Let's begin with a phenylalanine. It sits in a loop, right beside an arginine, on our target, the bacterial UPF0102 protein FQY83_16625. Most of the remaining site is helical, a mix of hydrophobic, polar and charged side chains.

Here is the target: MRSRGAGVEAAAREHLLGAGLRMLAANAAARFGELDLVMLDDDTVVFVEVRYRRSARFGGGAASVDAGKRRRLVLAAQQFLAMHREHRDAPCRFDVVDASGDPAAPQLRWIRDAFRADDA

And here is our starting design, a minibinder of 90 residues: MKELIKEIRELIKKILNDPDAYNNPKLRHNITFIFFVVGVLKGKPFLLGMDFDNAVRELRKVLEMDDKEFEKIFSPFDEEDLRIVLKSLQ

Predicted complex (target, then binder):
């Protein structure tokens, strides 16, 4: 699972880089958990949660990120911005990458702006 | 759960009343941290400045709440979350 998780994160990272985003951090630790990918889209800091599911038929898209997880992600993002002065006042958003199928070559679904910080 | 929330309140009070709070980097960091937590739980993420003086003022207002109001702030947290906060403040 851990090596499969790393492969899925790498695939998500490559997908986002190919779309023109730049990487700021991976697996950034915070007190309330870990930020999977932190990217930069022009001047916007993008916090990306990478999820793996064997089947793509789960009924909730972005709305399936539960409120507890969203709060922890917002807290982690807030800590990241506080620790990185150059991005402190930058606009930010939260994206999700759903990965499904073969972990070595997953199908990816990139959900931009999956939730707002005030939705937590 | 209520016991953990009471412990959090007492730790915040202890930190804010420490005469070294302004000069001790660890205490300053802990004040800023709990200010962020309270802000998110009150639905005000990223709207609260990272100004230490503002964090102290707002936390003092939070400590003036009665027990019921204070516990309500932390109602979205489960026991694991509360333990993370406690560990971070120690």
């Amino acid at each position: 699972m851990r090596s499969r998780g790393a492969g899925v994160e790498a695939a998500a990272r490559e997908h986002l880089l190919g779309a023109g985003l730049r990487m700021l951090a991976a697996n950034a630790a915070a007190r309330f958990g870990e930020l999977d990918l932190v990217m930069l889209d022009d001047d916007t800091v993008v916090f990306v949660e990478v999820r793996y599911r064997r089947s793509a038929r789960f009924g909730g898209g972005a709305a399936s990120v539960d409120a507890g997880k969203r709060r922890r992600l917002v807290l982690a993002a807030q800590q990241f911005l506080a620790m990185h002065r150059e991005h402190r006042d930058a606009p930010c958003r939260f994206d999700v990458v759903d990965a499904s199928g073969d972990p070595a070559a997953p199908q990816l679904r990139w959900i931009r702006d999956a939730f707002r910080a005030d939705d937590a | 759960m209520k016991e953990l929330i009471k412990e959090i309140r007492e730790l915040i009070k202890k930190i804010l009343n420490d005469p070294d709070a302004y000069n001790n980097p660890k205490l300053r960091h802990n004040i800023t941290f709990i200010f962020f937590v309270v802000g998110v739980l009150k639905g005000k993420p990223f709207l609260l400045g990272m100004d230490f003086d503002n964090a102290v003022r707002e936390l003092r207002k939070v400590l003036e709440m009665d027990d019921k109001e204070f516990e309500k702030i932390f109602s979205p947290f489960d026991e694991e979350d509360l333990r993370i906060v406690l560990k971070s403040l120690q």

Every structure and effect you'll meet comes from comparing computed models of the interface, and none is measured. Each round mutates the parent, meaning the best binder so far. That phenylalanine is the target's F32, and its neighbor is R31.

## Round 1: F77R

F77, in a binder loop, rests against the target's F32. With F77R installed, the design is predicted to prove an inferior binder. It finds no reliable placement, so I can only infer that a charged arginine is a poor substitute for ring-to-ring packing.

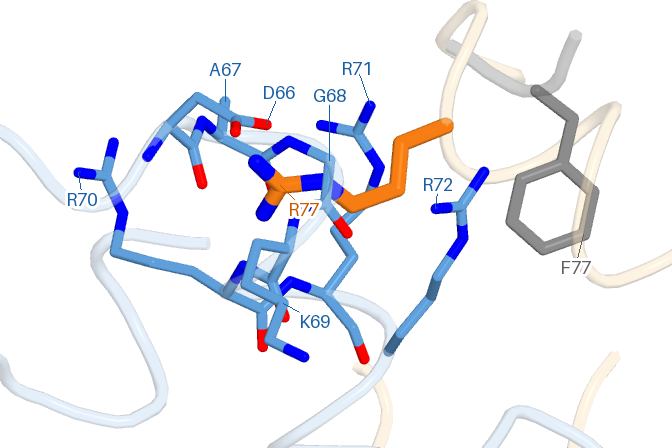
F77R laid onto the parent's pose near target residues D66 through R72, with the old side chain gray, the new one orange and the target's residues blue. The close-ups each come from a single predicted structure, whose polar contacts are dashed; a bond that most other predictions lack is treated as absent in the text.

## Round 2: V37I

V37, on the binder's second helix, touches the target's L75. When V37I is applied, predicted contact with the target should weaken. The binding arrangement becomes uncertain. Isoleucine is just as greasy but one carbon larger, so perhaps there is little room to spare.

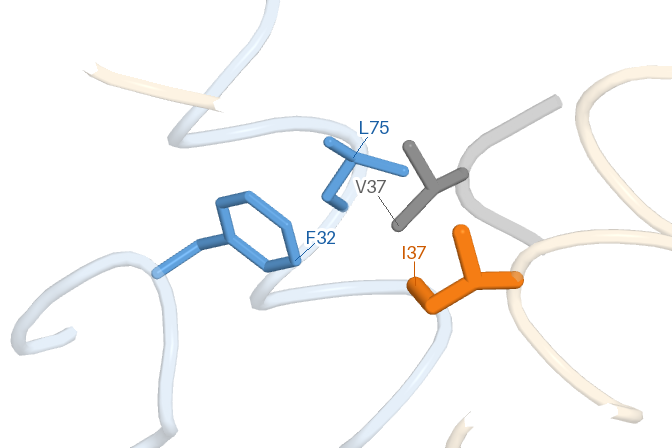
V37I beside the target's F32 and L75.

## Round 3: F33A and F36D

On that same helix, F33 lies against the target's R31 and F32, and F36 against its Q78 and A82. There is reason to expect that F33A with F36D makes binding weaker. No dependable complex emerges. Removing both rings probably costs buried surface, though we can't divide the blame.

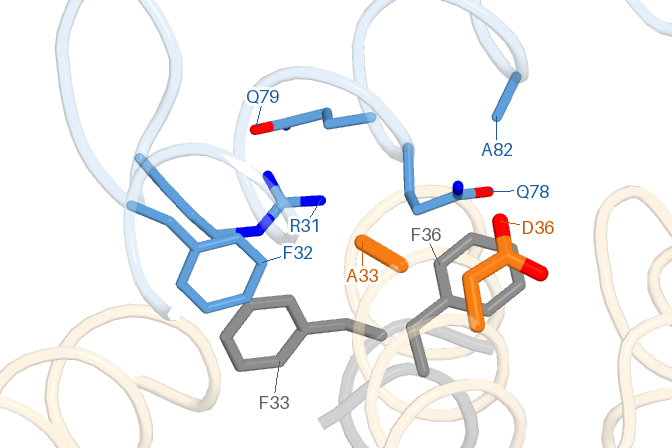
F33A and F36D with the target's R31, F32, Q78, Q79 and A82.

## Round 4: L47P and V85L

The binder's L47, in a loop, has no consistent partner, while V85, on its fifth helix, only grazes the target's F32. With L47P and V85L installed, we predict a superior binder, and both mutations go into the new parent.

L85 now sits against the target's F32, while P47 still lacks a regular partner. The binder also gains hydrogen bonds to the target's R31, one from N30 and a backbone one from S88, though its D78 loses a salt bridge to the target's R72. Leucine's longer reach is a tempting explanation, but the mutations arrive together.

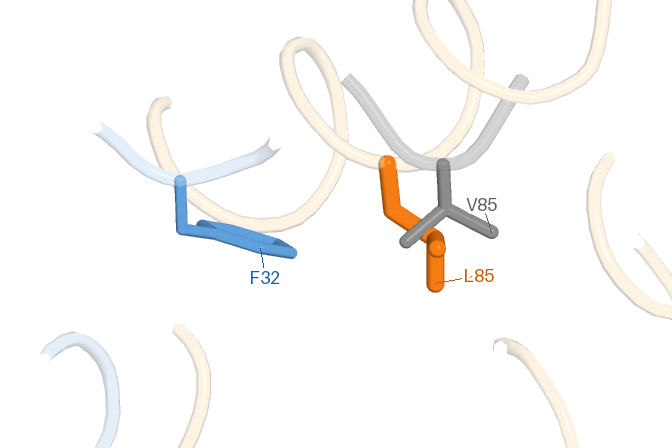
V85L beside the target's F32.

## Round 5: P45I and L85G

P45, in a binder loop, meets the target's V74, A117 and D118, and the binder's L85 leans on the target's F32. When P45I and L85G are applied, modelled binding should weaken sharply, so the parent stays. The variant can't be placed with confidence. Glycine removes a side chain and may loosen the helix, while losing proline may relax the loop.

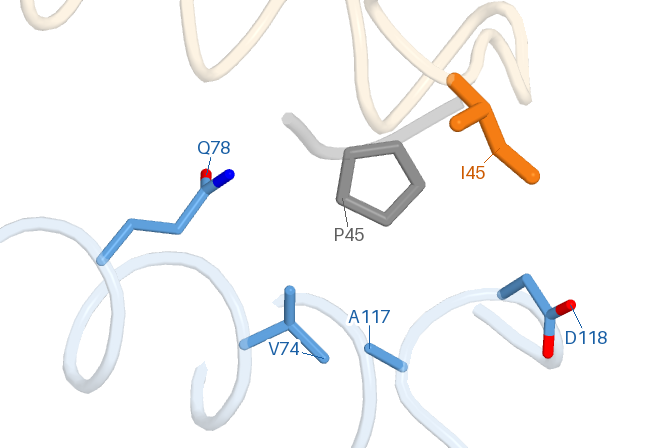
P45I laid onto the parent's pose, near the target's V74, Q78, A117 and D118.

## Round 6: V40E and D81Y

The binder's V40, on the second helix, nestles among the target's R71, V74 and L75. Its D81, on the fifth, forms a salt bridge with the target's R72. There is reason to expect that V40E with D81Y makes binding much weaker. We get no trustworthy geometry, but burying a charge and breaking an ion pair are both plausible costs.

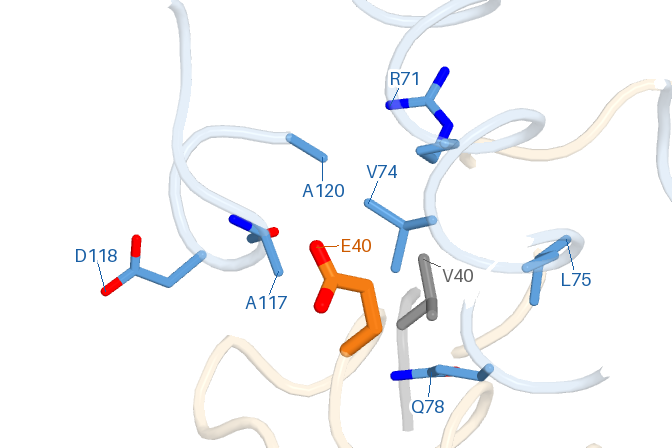
V40E among target residues including R71, V74 and L75.

## Round 7: F33Y and F36N

Back to the binder's F33, against the target's R31 and F32, and its F36, against the target's Q78 and A82. With F33Y and F36N installed, the binder is expected to prove far inferior. Its position is unresolved. Tyrosine keeps a ring but adds a hydroxyl, and asparagine is small and polar; either could spoil the packing.

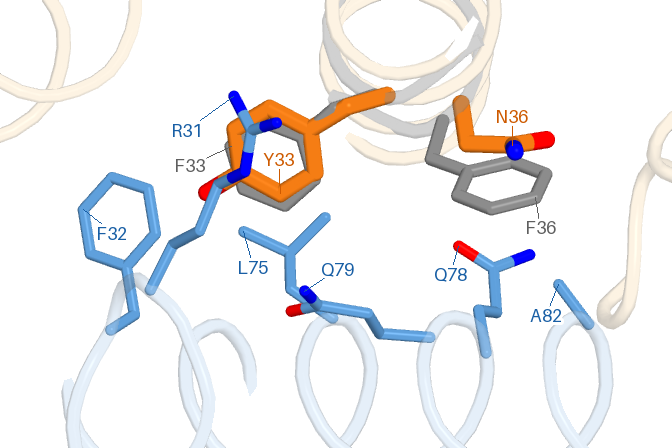
F33Y and F36N overlaid on the parent's pose, with target residues including R31, F32, Q78 and A82.

## Round 8: F33Q and P45M

Here we change the binder's F33, partner of the target's R31 and F32, along with P45, which touches the target's V74, A117 and D118. When F33Q and P45M are applied, computed binding should fall off steeply. No convincing pose appears. Both mutations trade a ring for a flexible chain, which may hold the interface's shape less well.

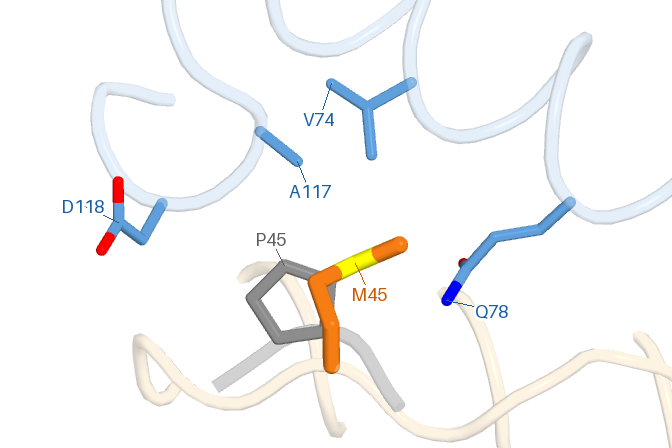
P45M overlaid on the parent's pose, near the target's V74, Q78, A117 and D118.

## Round 9: G43E and L85F

G43, in a binder loop, just brushes the target's D118, and the binder's L85 contacts the target's F32. There is reason to expect that G43E with L85F makes binding weaker. Without a reliable structure, I can offer two guesses: glutamate is repelled by the nearby aspartate, or phenylalanine fits less neatly than leucine.

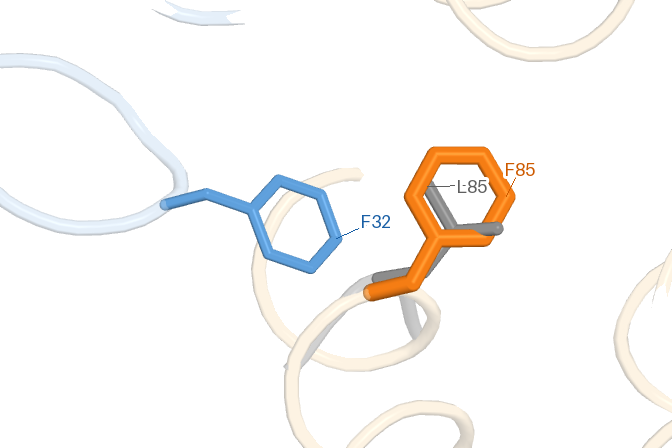
L85F laid onto the parent's pose, beside the target's F32.

## Round 10: H29D

H29, on the binder's second helix, makes only glancing contact with the target's R31 in this parent. With H29D installed, the design is predicted to prove a far superior binder, and it becomes the parent.

D29 forms a salt bridge with that arginine. Elsewhere, the binder's F46 gains packing against the target's L81 and F94. The likely reason is charge pairing, which may also help the rest of the binder settle into place.

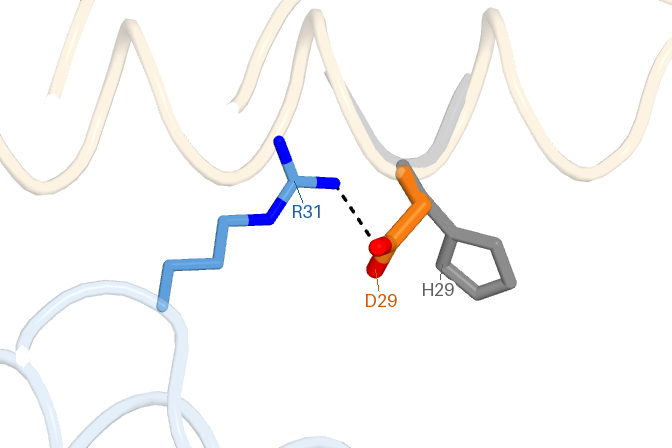
H29D beside the target's R31.

## Round 11: F77A

The binder's loop residue F77 still lies against the target's F32. When F77A is applied, predicted contact with the target should weaken greatly. The variant has no well-defined placement. Both a long, charged replacement and a small, neutral one have now lost ground, which suggests that the large hydrophobic ring is what counts.

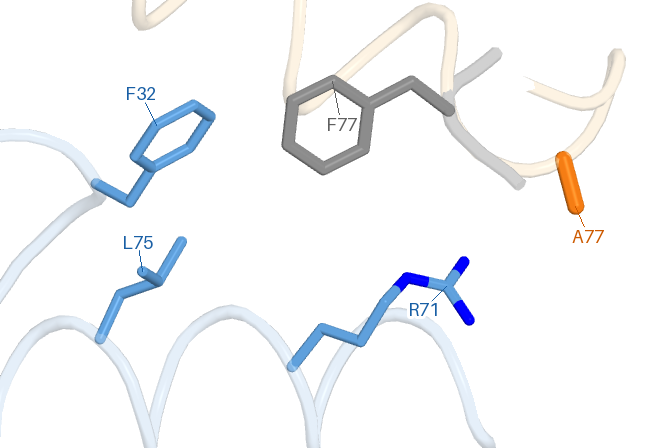
F77A laid onto the parent's pose, with the target's F32, R71 and L75.

## Round 12: V40M

In this parent, the binder's V40 touches the target's R71 and L75. There is reason to expect that V40M makes binding much weaker.

Yet methionine keeps both partners and adds the target's V74. The losses lie in the nearby binder loop, where P45 lets go of the target's A117, and F46 of the target's L81 and C92. My reading is that the longer side chain nudges that loop out of its seat.

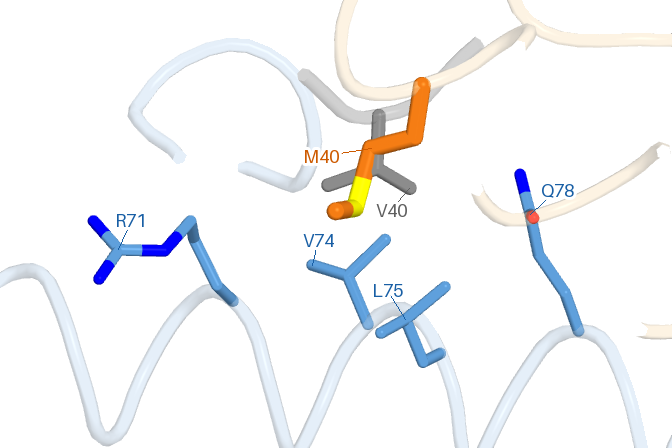
V40M with the target's R71, V74, L75 and Q78.

## Round 13: V37D and L85R

The binder's V37 rests on the target's L75, while its L85 now only skims the target's F32. With V37D and L85R installed, we expect a far inferior binder. The complex is too uncertain to read. Each mutation puts a charge opposite a hydrophobic side chain, where shedding water would probably go unrewarded.

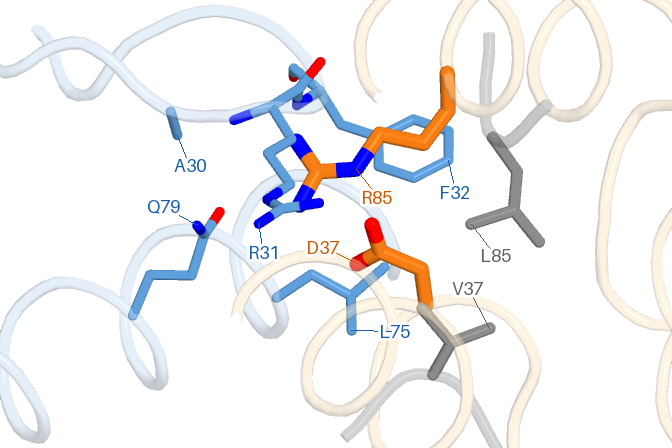
V37D and L85R overlaid on the parent's pose, with target residues including R31, F32 and L75.

## Round 14: P47E

P47, in the binder's loop, makes marginal contact with the target's Q78. When P47E is applied, predicted binding should persist about unchanged, and the parent keeps its proline.

E47 finds no lasting partner. The binder's F36 picks up the target's Q79, and its E80 forms a salt bridge with the target's R72, without evident benefit. Position 47 seems tolerant, probably because it lies at the edge of the interface.

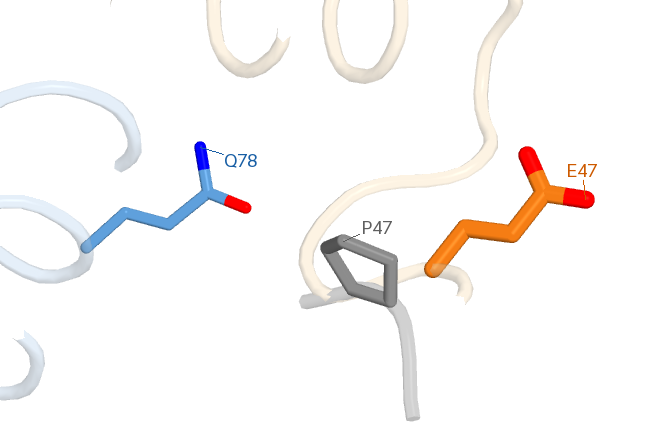
P47E near the target's Q78.

## Round 15: F33W and F46D

The binder's F33 covers the target's R31 and F32. Its loop residue F46 sits among the target's V74, A77, Q78, L81, C92, F94 and A117, with a backbone hydrogen bond to that Q78. There is reason to expect that F33W with F46D makes binding much weaker.

D46 holds on to nothing consistently, while W33 keeps its partners and adds the target's Q79. The whole binder shifts, gaining some contacts, but its F36, V37 and V40 part from the target's A82, L75 and R71, respectively. I suspect the emptied hydrophobic pocket, although the bulkier tryptophan may contribute.

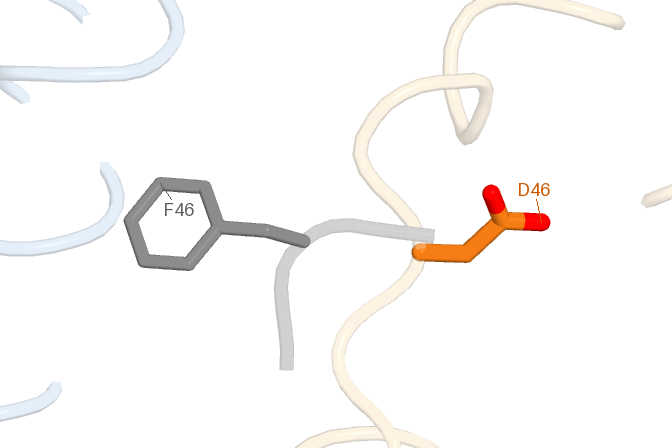
F46D with the old binder laid onto the new pose, and no target residue close enough to draw.

## Round 16: G43K

The binder's G43 lies in its loop, just within reach of the target's D118. With G43K installed, the binder is predicted to prove superior, and we carry it forward as the parent.

K43 only brushes the target's D118 and A120, and the binder's P76 loses packing against the target's R71, so the contacts don't explain the gain. A loose attraction between lysine and aspartate is possible. That would fit the earlier result with glutamate here, although G43E came with a second mutation.

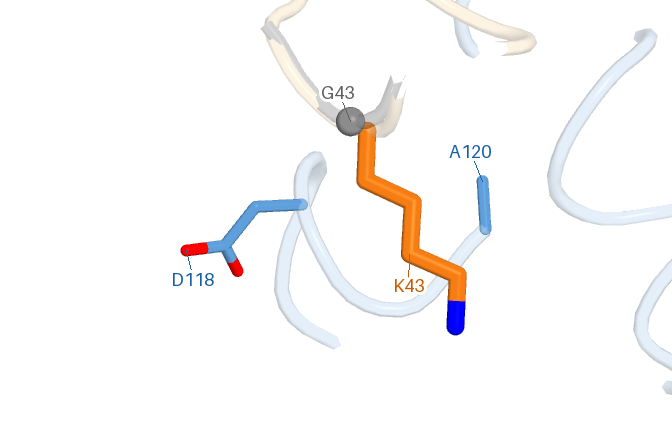
G43K near the target's D118 and A120.

## Round 17: P76K and L85F

P76, in a binder loop, makes a backbone hydrogen bond to the target's R71, and the binder's L85 sits against the target's F32. When P76K and L85F are applied, modelled binding should weaken severely.

Both of those contacts survive, but others rearrange. The binder's F77 gains the target's R71 and L75, and its D81 pairs with that arginine. Meanwhile its F33 loses the target's L75 and Q79, and its V40 loses the target's R71. A looser loop or a bulkier ring may be unseating the second helix.

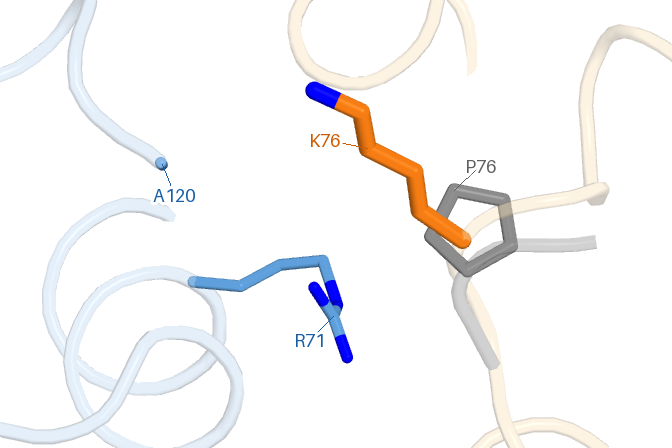
P76K with the target's R71 and A120.

## Round 18: V40S

We return to the binder's V40, lying against the target's R71 and L75. There is reason to expect that V40S makes binding far weaker. No settled pose emerges. Serine is probably too small and polar to fill the space, and since methionine also fares poorly, the position seems to need both greasiness and a particular size.

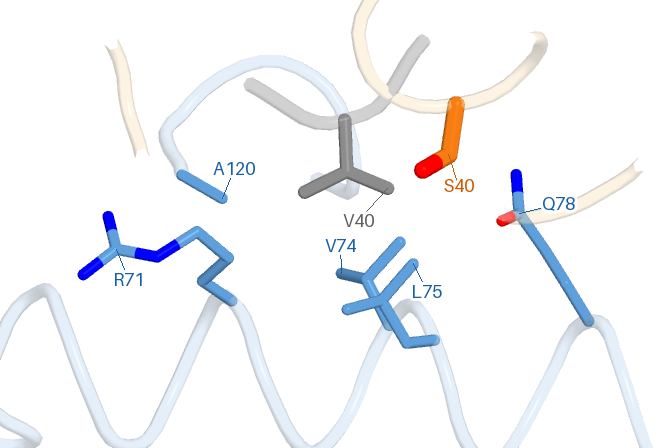
V40S among target residues including R71, V74 and L75.

## Round 19: N30L

N30, on the binder's second helix, hydrogen-bonds to the target's R31. With N30L installed, the design is expected to prove a far inferior binder, and the parent stands. We have no credible complex to inspect, but leucine's side chain cannot accept a hydrogen bond, so the arginine presumably loses a polar partner.

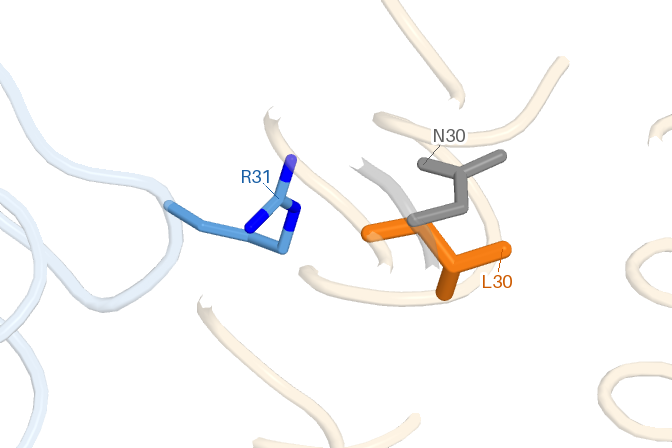
N30L beside the target's R31.

## What this target wants

The best design in the series is the one from round 16. It carries H29D, G43K, L47P and V85L, has a confidently modelled interface, and is predicted to bind far better than the start.

Here is its sequence: MKELIKEIRELIKKILNDPDAYNNPKLRDNITFIFFVVGVLKKKPFPLGMDFDNAVRELRKVLEMDDKEFEKIFSPFDEEDLRILLKSLQ

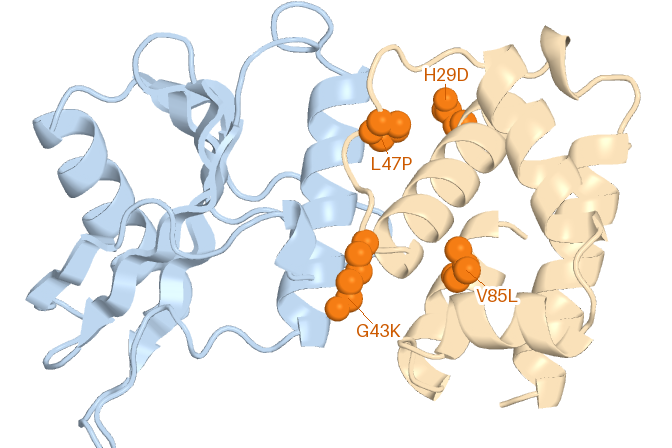
The whole final complex, with the target pale blue, the binder pale orange and the side chains that differ from the start as orange spheres.

So what do the predictions favor? Around the target's F32, they favor a hydrophobic collar, made of the binder's F33, F77, I84 and L85, with the clearest case for the ring at 77. Against the target's L75, they favor compact valines at binder positions 37 and 40. The binder's F36 covers the target's Q78 and A82, and its F46, next to P45, fills the pocket lined by the target's V74, L81, C92 and F94, though those three binder positions change only in paired mutations.

Near the target's charges, the predictions favor complementary partners. For its R31, that means asparagine at binder position 30 and aspartate at 29, although the salt bridge seen in round 10 is not among the final model's main contacts. The binder's D81 pairs with the target's R72, and lysine is preferred at binder position 43, near the target's D118.

They disfavor stripping away the aromatic rings, putting charged or polar groups into the hydrophobic contacts, and making position 30 greasy. They also disfavor extra bulk at the two valines, where a larger side chain can touch more of the target and still leave you with weaker predicted binding.